# Refining a helical minibinder against an IrrE N-terminal-like protein

A tryptophan, with an aspartate one helical turn away, marked one edge of the binding site on this target, an IrrE N-terminal-like domain-containing protein from Pseudonocardiaceae. Across the site lay a two-helix minibinder of 69 residues. All structures and binding outcomes here were predicted by computation, and none came from an assay.

Target sequence: MKDPLHSTGAGLSELRRAVEGVLDELSWSPPCELGTLLDQITRRCGKRISLLPAPLPRDGAGGLVIERVHDLVIVVDQSLPSLLQEHVIMHEAAHVLFGHRGTSVGDLTRDELDELDPDVVRDAQRLVKRDGYSAVEEKVAEIAAALMWSRADRARRSVRPAARSAAVAEANARFAEALLARRPR

Starting binder: SEEDLEFIIIELEIAIEMLEQLLKEVKELKKDPDSPFSKEIWDKIEKALKYIKQNAQTVIDFIEELEEE

The binder's first helix ran from the target's R16, past W149, to P81. Its second returned from the target's R58 loop, over L84 and H87, to I143 and L12. Each round altered the working design, meaning the best one so far.

## The R58 loop, H87 and W149

Round 1 combined E46W and K50E. The binder's E46 had formed a salt bridge with the target's R58, while K50 had paired with the target's D59 but sat near the like charge of R58. With both substitutions, the binder was predicted to outperform the starting sequence, and it became the working design. W46 packed on R58, and E50 made no steady contact. An indole ring can lie favorably against arginine, and removing the lysine may have eased repulsion, but the two effects could not be separated.

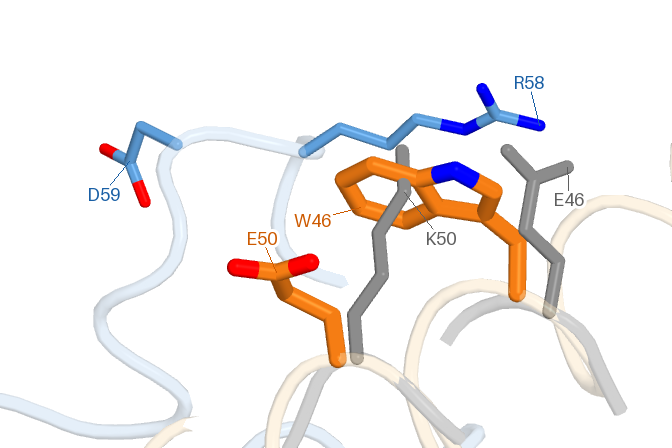
E46W and K50E beside the target's R58 and D59, with old side chains in gray, new ones in orange and target residues in blue. Here and below, any dashes link polar atoms that lie close in one sampled model; only those that persist from model to model count as bonds in the text.

Round 2 paired E3D with Y51F. The binder's E3 had made a backbone hydrogen bond to the target's R16 and a salt bridge with R17. Its Y51 had packed on the target's L84, H87 and V88 and hydrogen-bonded to H87. Following these substitutions, predicted binding was weaker, and they were dropped. D3 only grazed R16, while F51 kept the packing without the hydrogen bond. Either loss could have been responsible.

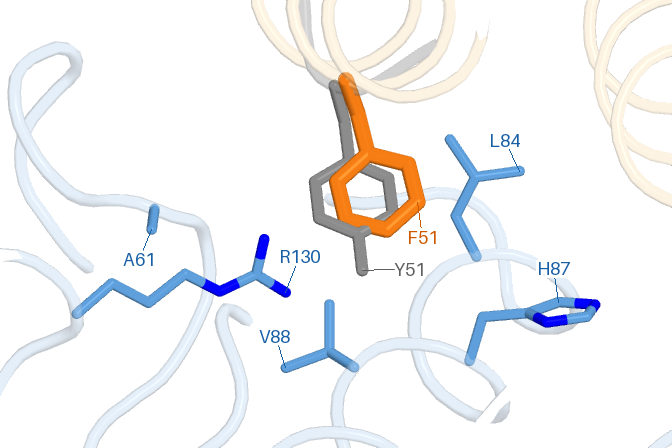
Y51F among the target's L84, H87 and V88.

Round 3 introduced E11S and E17V. The binder's E11 had brushed the target's E142 and A146, and E17 had packed on the target's W149, near the like charge of D153. The pair likely disfavored complex formation in the model and was not kept. S11 had no steady partner, and V17 scarcely reached L83 and W149. Valine may have been too short to cover the tryptophan, though E11S could have contributed.

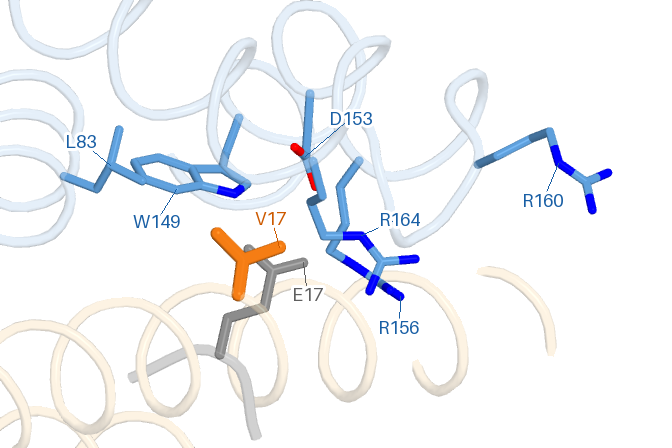
E17V near the target's L83, W149 and D153.

## Charged and aromatic contacts along the helices

Round 4 made the substitution D43R, at a binder aspartate that had formed a salt bridge with the target's R58. Owing to this change, the modelled complex weakened greatly, so D43 stayed. R43 hydrogen-bonded to the backbone of the target's L56, the binder shifted, and its K47 lost hydrogen bonds to L56 and S79. Placing a positive charge beside R58 probably upset the arrangement around this loop.

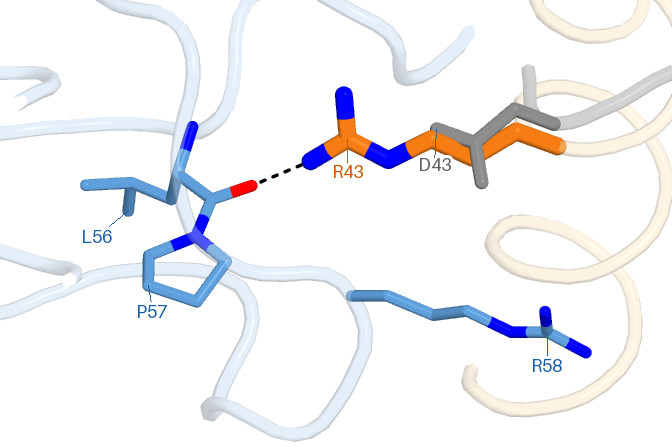
D43R beside the target's L56, P57 and R58.

Round 5 assessed Y51F alone, at the tyrosine that packed on the target's L84, H87 and V88 and hydrogen-bonded to H87. The variant was predicted to underperform the working design and was set aside. F51 touched the same three residues but had no hydroxyl to offer H87, and farther along the helix the binder's T58 and F62 lost packing. The hydrogen bond probably helped to position the ring and its helix.

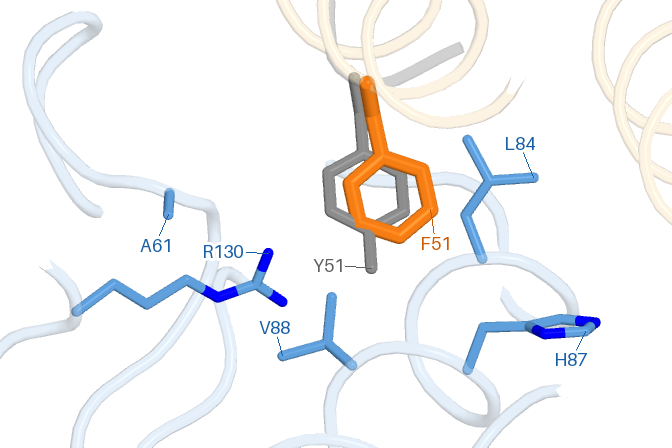
Y51F with the target's L84, H87 and V88.

Round 6 tested F7D. The binder's F7 had nestled among the target's L12, R16, I143, A146 and L147. Carrying the aspartate, the binder formed a weaker predicted interaction than the working design did, and F7 was retained. D7 packed on R16 and formed a salt bridge with it, but left the four nonpolar residues untouched. An exposed ion pair, which competes with water, apparently could not replace that hydrophobic contact.

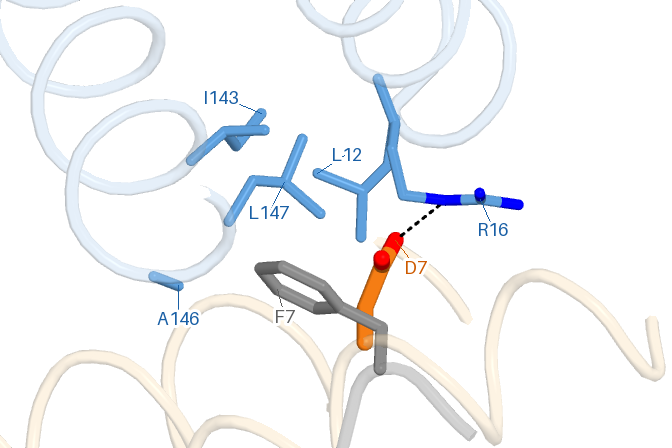
F7D among the target's L12, R16, I143, A146 and L147.

Round 7 combined Y51D and L66M. The binder's Y51 had rested on the target's L84, H87 and V88, with its hydrogen bond to H87, and L66 had packed on the target's L12. If these substitutions went ahead, the prediction was that the working design would remain by far the better binder, so neither was adopted. D51 made only glancing contact with L84 and R130, M66 had no steady partner, and the binder moved. Putting a small charged group on a largely nonpolar patch was the likelier cause, although L66M was not tested separately.

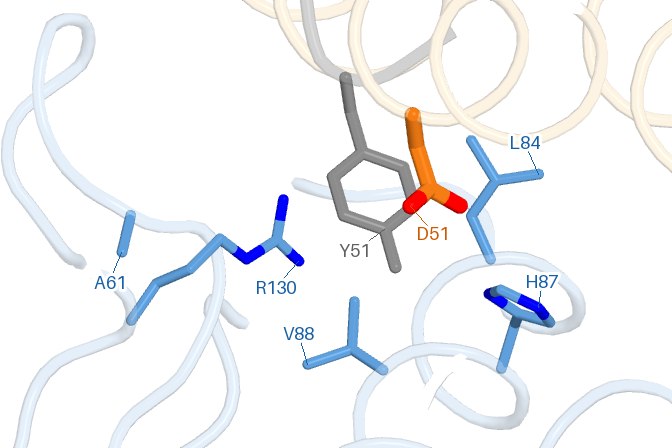
Y51D near the target's L84, H87, V88 and R130.

## Packing from H87 to P81 and R58

Round 8 brought together E3M and M18K. The binder's E3 had engaged the target's R16 and R17, and M18 had packed on the target's L84 and H87. Following the two changes, the binder was expected to bind more weakly, and both were discarded. M3 lightly touched the target's R16 and E20. K18 still packed on L84 and H87, but the binder's Y51 lost its L84 contact and its hydrogen bond to H87. A charge in this cluster may have disturbed the tyrosine, though E3M could have shared the blame.

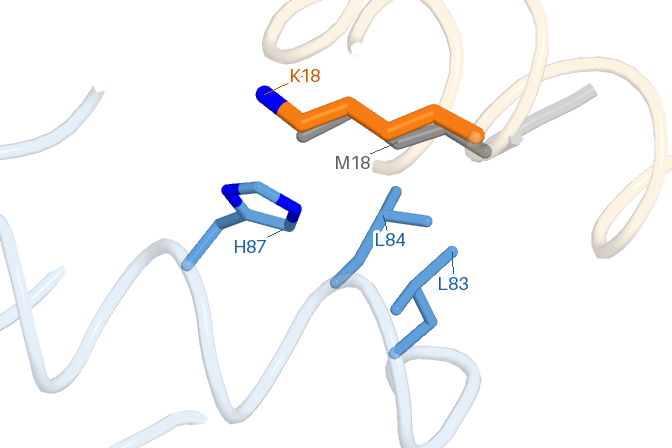
M18K beside the target's L83, L84 and H87.

Round 9 tried W46I, replacing the binder tryptophan that lay against the target's R58. The substitution likely disfavored complex formation to a large degree, according to the prediction, and W46 remained. No reliable binding arrangement emerged, so there were no new contacts to interpret. Isoleucine has neither tryptophan's flat ring nor the original glutamate's negative charge, and plausibly lacked either way of holding the arginine.

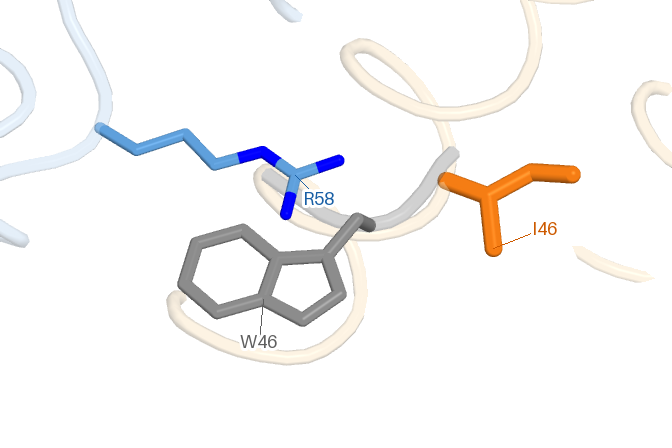
W46I beside the target's R58, with the variant laid onto the earlier design's pose.

Round 10 made the substitution A48V, where the binder's alanine had packed on the target's P81. Owing to the valine, the computed complex weakened, and A48 was kept. V48 touched both P81 and L84, but the binder shifted, its Y51 losing contact with the target's V88 and its I52 with L84. The branched side chain probably acted as a wedge, gaining a local contact at its neighbors' expense.

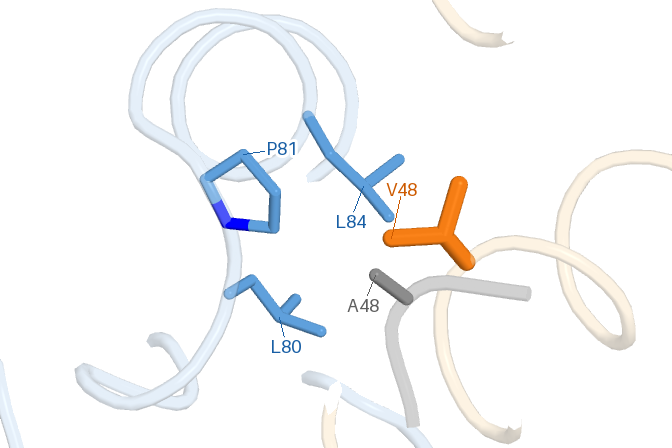
A48V against the target's L80, P81 and L84.

Round 11 assessed E17M, at the binder glutamate lying on the target's W149 near D153. The variant was predicted to perform about like the working design, which stayed unchanged. M17 packed on the target's L83 as well as W149. Removing the like charge and adding nonpolar contact was apparently not enough to make a difference.

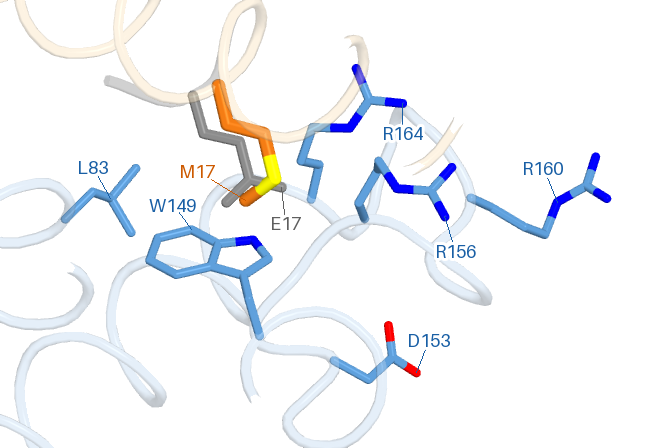
E17M near the target's L83, W149 and D153.

Round 12 tested E25F, at a binder glutamate that had packed on the target's P81. Carrying the phenylalanine, the binder formed a far weaker predicted interaction, and the substitution was dropped. F25 touched P81 and also the target's F175, while at the opposite end the binder's E65 lost packing on K139 and its E69 lost a hydrogen bond to the backbone of L12. These contacts did not readily explain so large a decline.

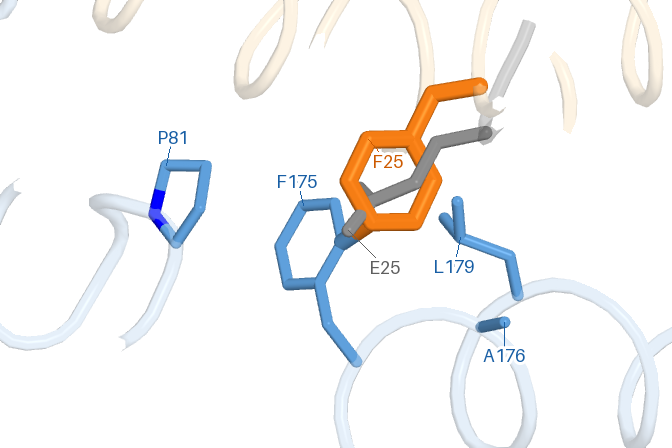
E25F near the target's P81, F175, A176 and L179, with the old binder laid onto the new pose.

## The rim of the interface

Round 13 examined E3D alone, at the binder glutamate that contacted the target's R16 and R17. If it went ahead, the working design was expected to be roughly matched, and E3 was left in place. The shorter D3 barely reached R16 and had no salt bridge with R17. These exposed contacts seemed to add little, which, together with round 5, pointed to Y51F as the cause of the decline in round 2.

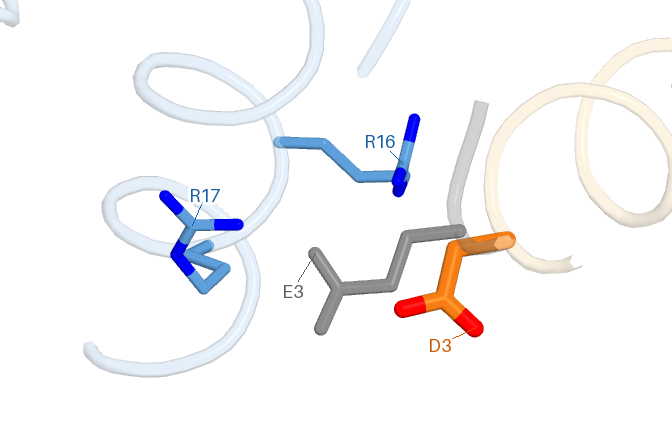
E3D beside the target's R16 and R17.

Round 14 tried K39T. The binder's K39 had sat near the like charge of the target's R58. Following the substitution, predicted binding was about as strong as before, and it was not carried forward. T39 made no steady contact. Any repulsion had probably been mild, since a flexible surface lysine can turn toward water.

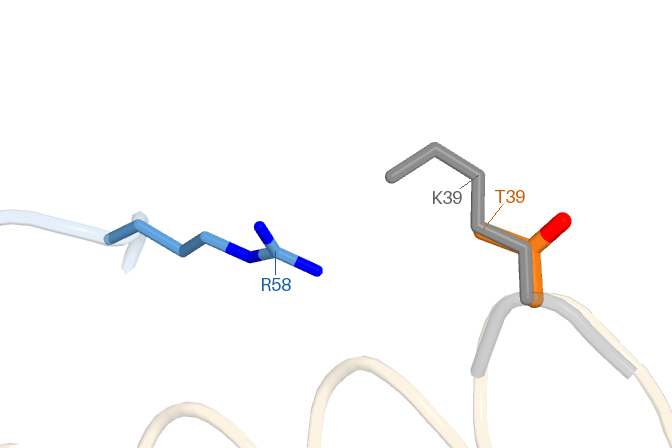
K39T near the target's R58.

Round 15 introduced L22F, at a binder leucine that had only brushed the target's P81. In the model, this likely disfavored complex formation, so L22 stayed. F22 found no steady partner on the target, and the binder's distant F62 lost contact with the target's E142. The contacts gave no clear explanation, though the larger ring may have fitted poorly within the binder itself.

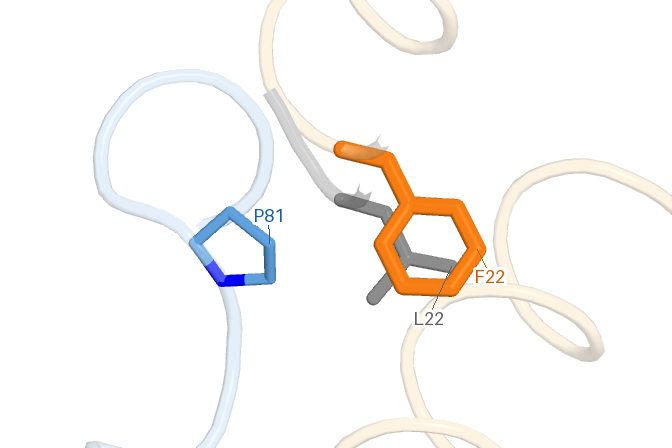
L22F near the target's P81.

Round 16 made the substitution E17K, reversing the charge of the binder residue that lay on the target's W149 near D153. Owing to this change, the predicted complex strengthened, and the variant became the working design. K17 kept the packing on W149 and formed a salt bridge with D153, despite the like charge of the target's R157 nearby. Since neutral methionine had made little difference, the gain probably came from the new attraction more than from relieving repulsion.

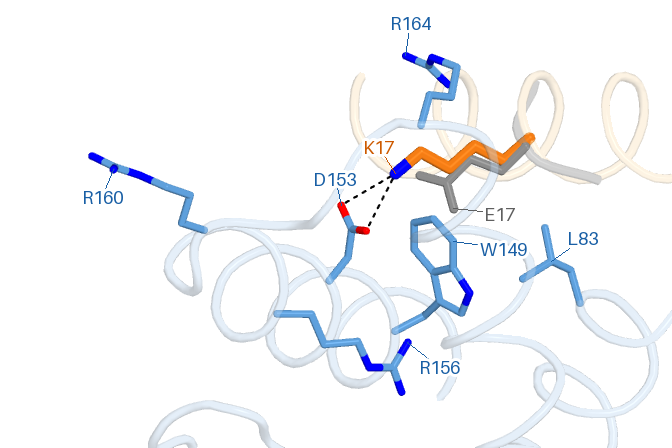
E17K near the target's L83, W149 and D153.

## The interface as a whole

The best design overall carried E17K, E46W and K50E. It was predicted to bind better than the starting sequence, and its interface was modelled with confidence.

Final binder: SEEDLEFIIIELEIAIKMLEQLLKEVKELKKDPDSPFSKEIWDKIWKALEYIKQNAQTVIDFIEELEEE

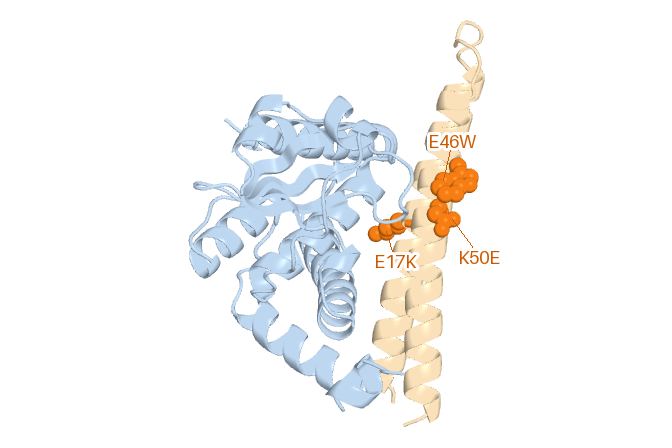
The final complex, with the target in pale blue, the binder in pale orange and the side chains changed by E17K, E46W and K50E as orange spheres.

The predictions favored two aromatic anchors on the binder: phenylalanine at position 7 in the target's nonpolar patch around I143, A146 and L147, and tyrosine at 51, covering L84 and V88 while hydrogen-bonding to H87. Around the target's R58, they favored aspartate at binder position 43 and tryptophan at 46, the latter adopted together with glutamate at 50. Binder position 17 did best with a long, positive side chain that could lie on W149 and reach D153, and position 48 with a small one against P81.

The predictions disfavored charge in the hydrophobic patches, arginine at binder position 43, isoleucine at 46, and added bulk at 22, 25 or 48 near the target's P81. Conservative or modest changes at the exposed binder positions 3 and 39 mattered little.